Mutating a minibinder against a Fic family protein

The target was a Fic family protein from Rufibacter sp. LB8, or possibly one domain of it: MHKIAFEELYDWAGKYRTTQVQVGLLTPPPPKDIPVLLYQFVDNLNYKLSIAHTEKDHLEVLLYGHYEFVRIHPFNNGNGRTGRLLLNLLALKLGYQPMELYKREGDARGVYIQAMREADKGNFEALKELLRSELTRF

The starting binder was a minibinder of 77 residues: DDDDDDDEEDKRILKILEKLAKAGFPFDFLLFVAIVLTGADDDEVIEYIFRFKKRLSKRQYRILLELVLEFLDKRDD

The site combined the target's N-terminal residues, M1 to A5, with a largely nonpolar helical surface that included L9, W12, L45, L85, L86 and L89. Around it lay the loop residues F75 and G78 and the charged side chains of E8, K15 and R81. Binder helix 1 ran past target R81, L85 and L92, helix 2 crossed the middle of the site, and helix 3 faced target E8, W12 and K15.

All structures and effects described here were computed, by comparing predicted interfaces, and none was measured. Each design carried one mutation in the binder and was compared with the parent sequence, meaning the best sequence found up to that point.

1. The I13M design was predicted to bind less well than the parent sequence. In helix 1, I13 had rested against target L85, and methionine did the same. Some contacts appeared elsewhere, but binder P26, D28 and F29 lost part of their hold on target residues I4 to F6. A compact, branched side chain may have seated the helix better than a long, flexible one, although the contact at position 13 itself did not explain the difference. Isoleucine was retained.

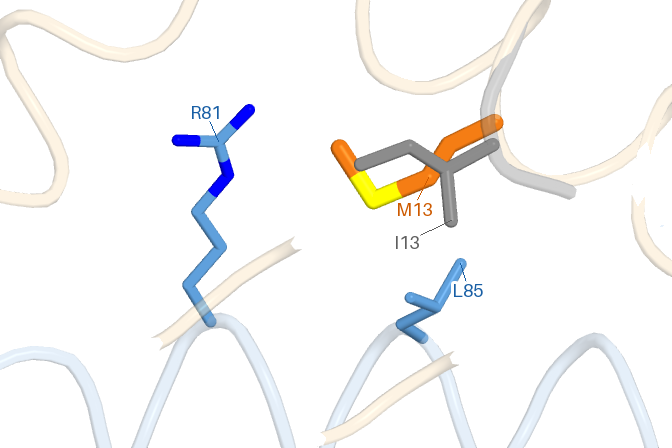
The I13M mutation beside target R81 and L85, with the old side chain in gray, the new one in orange and target residues in blue. Throughout, dashed lines are the polar contacts of just the one model drawn; the text goes by what most predictions agree on, which may be fewer bonds.

2. With D3N, the modelled grip on the target was about as tight as before. Neither aspartate nor asparagine made a lasting contact from this position in the acidic start of helix 1. Nearby, binder D6 gained a salt bridge with target R81, to no clear benefit. Removing a charge that had no steady partner apparently mattered little, and the parent sequence stood.

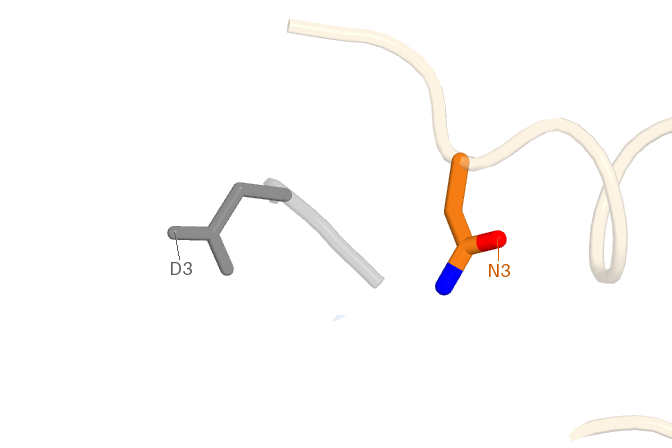
The D3N mutation, with the old binder laid onto the new pose and no target residue near enough to be drawn.

3. The L17F design formed a complex that was predicted to be weaker than that of the parent sequence. Both side chains lay against target L89 from helix 1, so the larger ring found no new partner. Binder F27 gained contacts with target L49 and K93, while D28 lost its contact with target K3 and its hydrogen bond to the backbone of I4. The extra bulk may have shifted the binder at the expense of that polar attachment. Leucine stayed.

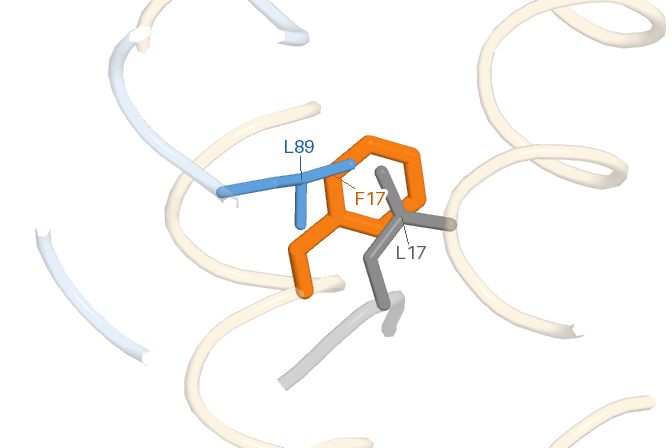
The L17F mutation next to target L89.

4. In terms of predicted binding, D4T was neither a gain nor a loss. D4, near the start of helix 1, only grazed target R81, and threonine came no closer to a real contact. The aspartate had formed no steady salt bridge with the arginine, which probably explains why its charge was dispensable. The mutation was not carried forward.

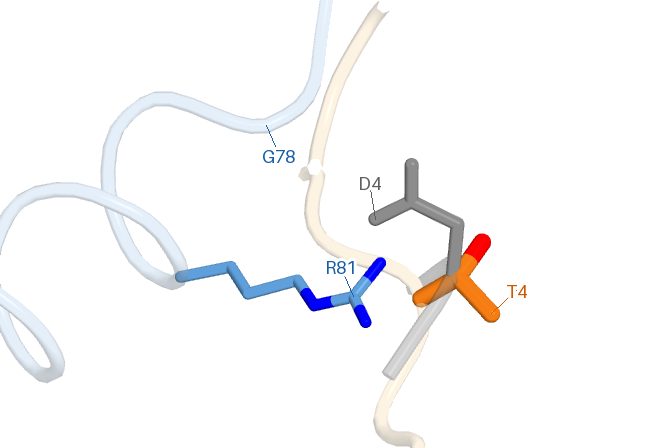
The D4T mutation near target G78 and R81.

5. The A40N design was expected to bind the target much as the parent sequence did. A40, in the loop after helix 2, had brushed target W12, whereas asparagine formed a hydrogen bond with target K15. Among other shifts, binder L31 and F32 lost contact with target L9. A hydrogen bond to a flexible lysine is often worth little, because water serves both partners nearly as well. Alanine was kept.

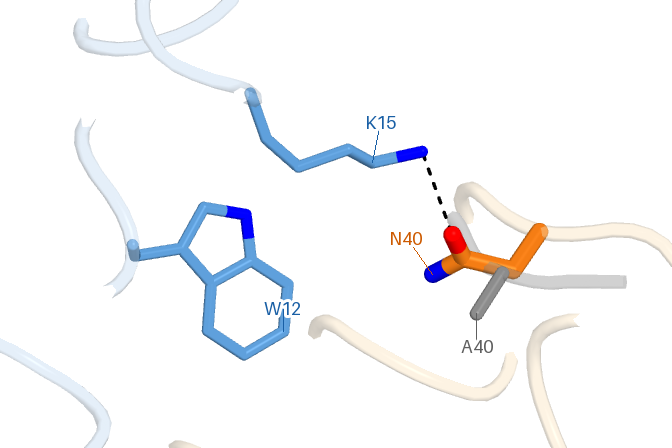
The A40N mutation with target W12 and K15.

6. The G39H design was computed to bind better than the parent sequence. Glycine, at the end of helix 2, had no side chain to offer and made no steady contact. Histidine lay against target F75 and G78 and formed a hydrogen bond with target T82. Its ring is both flat and polar, which plausibly suited a spot where an aromatic side chain adjoined a loop and a hydroxyl group. This design became the parent sequence.

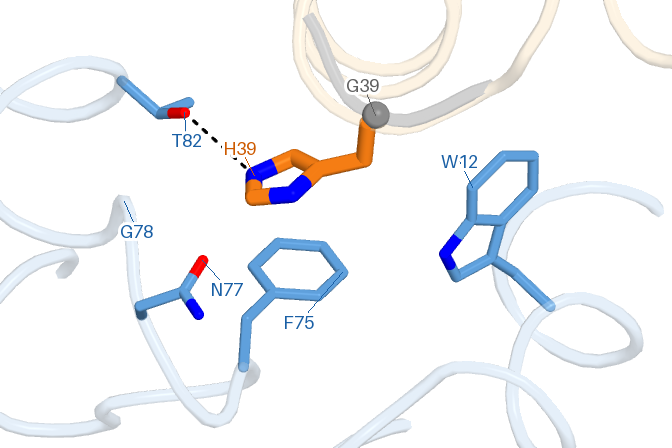
The G39H mutation among target W12, F75, N77, G78 and T82.

7. D2W left the predicted grip on the target essentially unchanged. D2 had touched the target's N79 and G80 in the starting model, but it had no steady partner in the current parent. Tryptophan reached target Y102, Y112, I113 and M116, and its backbone formed a hydrogen bond with Y102. Such contacts look attractive, but the tip of a chain is often mobile, and fixing it in place may have cost as much as it returned. The mutation was set aside.

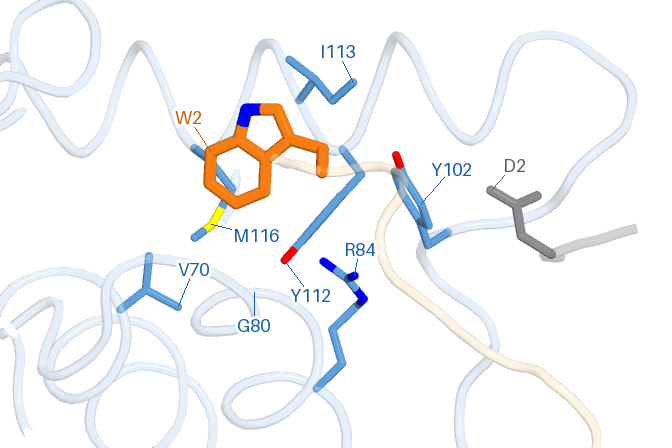
The D2W mutation, with the old binder laid onto the new pose, near target residues including Y102, Y112, I113 and M116.

8. In the model, the D28A design bound less tightly than the parent sequence. From the start of helix 2, D28 had touched target K3 and A5 and formed hydrogen bonds with the backbone of I4, A5 and F6. Alanine merely touched target F6, and binder P26, F29 and F32 also lost contacts with target I4 or A5. A carboxylate is well suited to the free backbone NH groups at the beginning of a helix, so D28 probably capped the target's first helix and held the adjoining residues in place. Aspartate was retained.

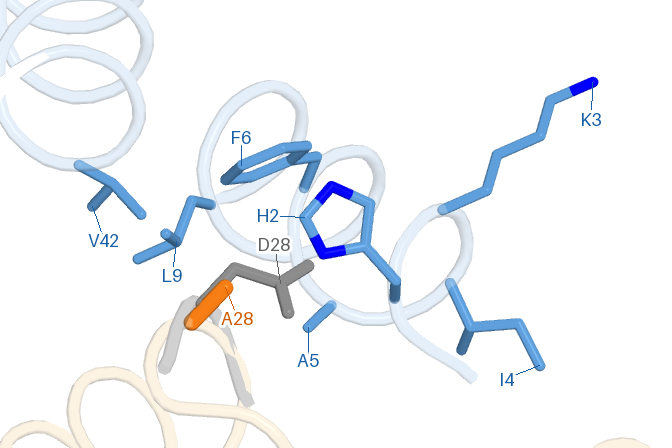
The D28A mutation beside target H2 to F6, with L9 and V42 also drawn.

9. For predicted binding, F25E was a large step backward. F25, in the loop before helix 2, made only glancing contact with target I4, and glutamate made no steady contact at all. However, binder P26 lost target I4, and D28 lost its hydrogen bonds to the backbone of target A5 and F6. New contacts from the start of helix 1 did not compensate. The phenylalanine may have supported the binder's own fold, so that a charge in its place disturbed the loop presenting D28. F25 was kept.

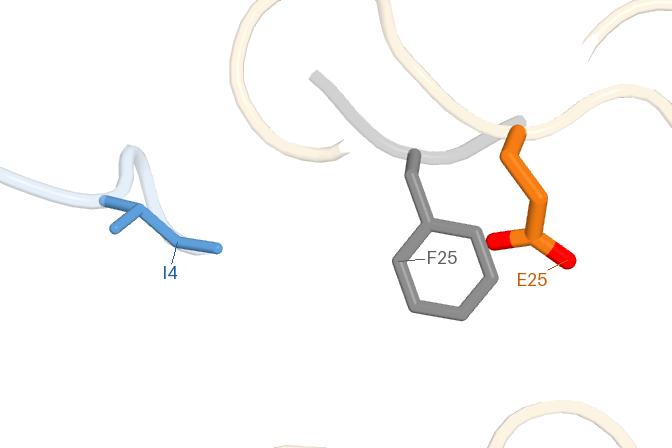
The F25E mutation near target I4.

10. The F27L design was predicted to bind the target more tightly than the parent sequence. At the start of helix 2, phenylalanine had contacted target L45, L89 and L90. Leucine kept L45 and met N46 in place of the other two, while binder P26 gained target H2 and binder L31 lost target L86. The contacts alone did not show why this was better, but the smaller side chain may have fitted more easily between the target's helices. F27L joined G39H in the parent sequence.

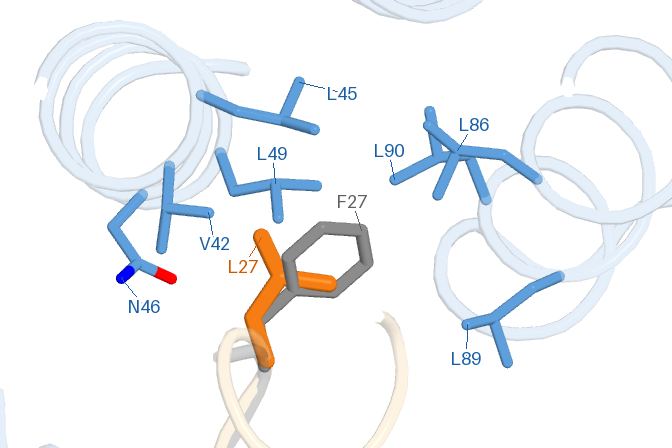
The F27L mutation among target residues including L45, N46, L89 and L90.

11. The Y48W design was roughly equivalent to the parent sequence in computed binding. Tyrosine in helix 3 lay against target W12, and tryptophan kept that contact without adding another. Either ring seemed sufficient to cover this surface, and a distant new salt bridge between binder D4 and target R109 made no evident difference. Tyrosine remained.

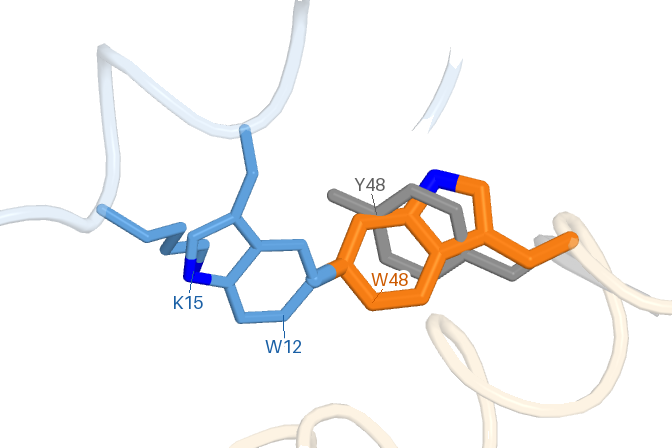
The Y48W mutation with target W12 and K15.

12. With A34I, the modelled grip on the target was tighter than before. A34 in helix 2 had made no steady contact, whereas isoleucine reached target T82, L85 and L86. Binder D10 also gained target L85, although binder L31 lost target L9 and binder D5 lost a salt bridge with target R84. The branched side chain most likely filled a nonpolar gap that alanine had left open. The parent sequence now carried F27L, A34I and G39H.

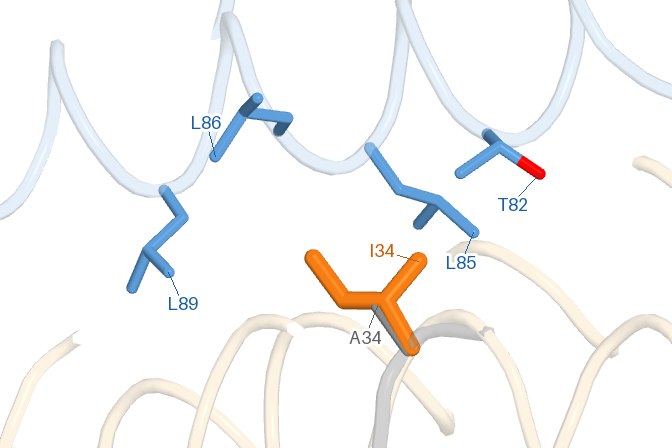
The A34I mutation facing target T82, L85, L86 and L89.

13. The complex of the I35F design was predicted to be about as tight as that of the parent sequence. I35 in helix 2 already touched target W12 and F75. Phenylalanine kept both and extended to target L9, Y16, L38, F69 and T82. The contacts did not explain why this broader reach brought no gain, though accommodating the ring may have carried an offsetting cost. Isoleucine was retained.

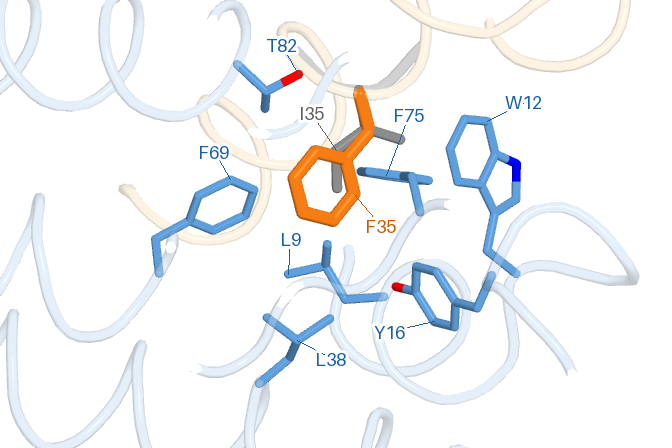
The I35F mutation surrounded by target L9, W12, Y16, L38, F69, F75 and T82.

14. As far as predicted binding went, L31I was neither an advance nor a setback. In this parent, L31 of helix 2 only skimmed target V42 and L86. Isoleucine settled against L86, but binder L27 lost target V42 and binder H39 lost target G78. Exchanging one isomer for the other seemed simply to redistribute the packing, and leucine stayed.

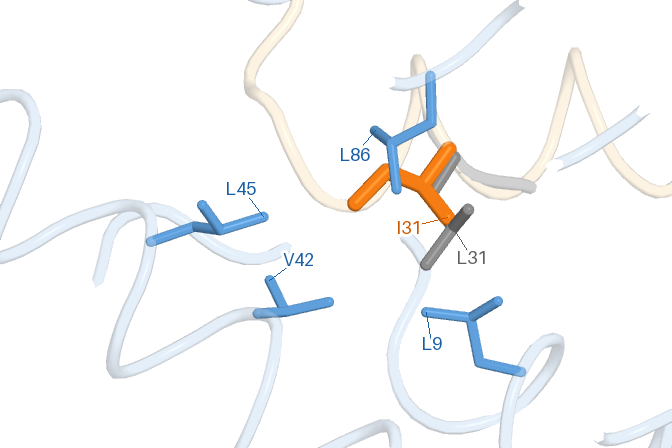
The L31I mutation with target L9, V42, L45 and L86.

15. The D3E design was expected to bind about as well as the parent sequence. Aspartate had no steady partner, while the longer glutamate formed a salt bridge with target R84. An ion pair from the end of a chain probably stays exposed to water and contributes little. Together with D3N, this suggested that position 3 was tolerant, and D3 was kept.

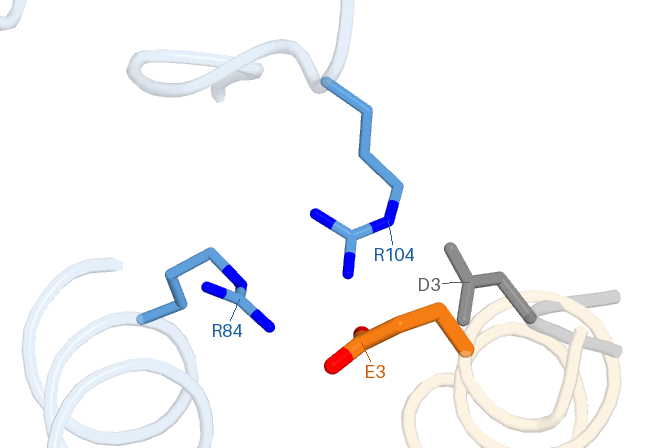
The D3E mutation near target R84 and R104.

16. The F32L design came out level with the parent sequence in computed binding. Leucine in helix 2 touched the same target residues as phenylalanine had, namely A5, E8 and L9. Binder L31 regained target L9, and binder Y48 and R51 came against target E8. The position apparently did not require an aromatic ring, but leucine offered no advantage and was not adopted.

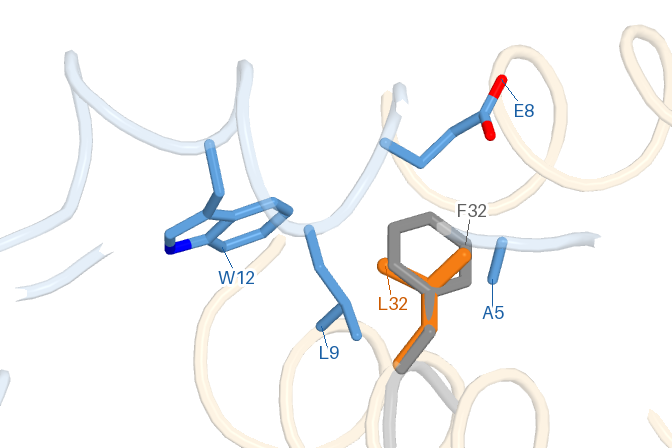
The F32L mutation beside target A5, E8, L9 and W12.

17. D4E made the predicted grip neither tighter nor looser. At the start of helix 1, neither acidic side chain held a steady contact with the target. As with D4T, the residue at position 4 seemed to have little bearing on the interface, and the parent sequence was unchanged.

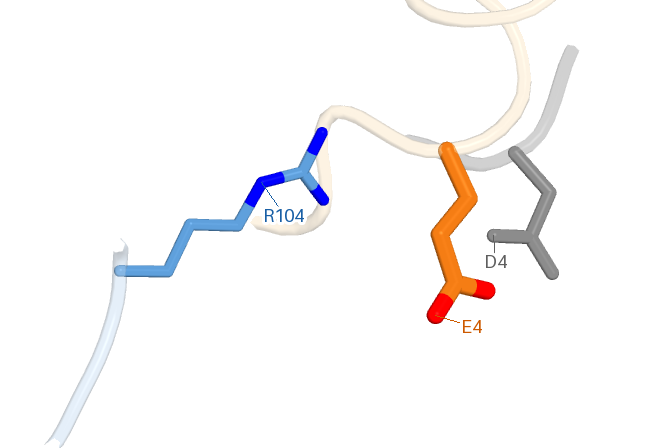
The D4E mutation near target R104.

The best sequence overall was that of design 12, which combined F27L, A34I and G39H: DDDDDDDEEDKRILKILEKLAKAGFPLDFLLFVIIVLTHADDDEVIEYIFRFKKRLSKRQYRILLELVLEFLDKRDD

It was predicted to bind far better than the starting binder, and its interface was modelled with confidence. All three mutations lay in helix 2. In the final model, binder L27 also touched target V42, H39 formed its hydrogen bond with the backbone of target N77, and binder T38 bonded to target T82.

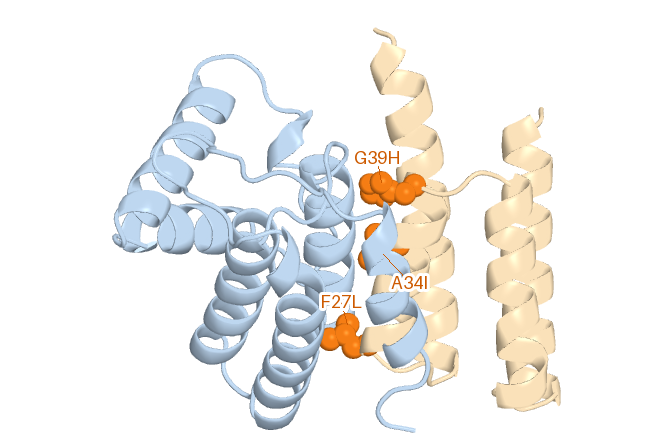
The final complex, with the target in pale blue, the binder in pale orange and the side chains that differ from the start as orange spheres.

For this target, the predictions favored a binder whose second helix covered the nonpolar surface and made polar contacts at both ends. At one end, they favored aspartate at position 28 against the backbone of target I4 to F6, with phenylalanine kept at position 25. At the other, they favored histidine at position 39 beside target F75 and G78. Between these, they preferred leucine to phenylalanine at position 27, against target L45, and isoleucine to alanine at position 34, against target T82, L85 and L86. Positions 31, 32, 35 and 48 accepted either of the hydrophobic or aromatic residues tried. In helix 1, I13 and L17 were preferred to a more flexible and a bulkier replacement, respectively. Salt bridges from binder E9 and D10 to target R81, from E44 to target K15 and from R55 to target E8 were present in both the starting and final models, but were not tested by mutation.

The changes to avoid, according to the predictions, were a negative charge at position 25, removal of the carboxylate at position 28, methionine at position 13 and phenylalanine at position 17. Each weakened the modelled hold on the target's N-terminal residues. New contacts from the binder's own N-terminus brought no predicted gain, and filling vacant space beside helix 2 proved more useful than enlarging side chains that already reached the target.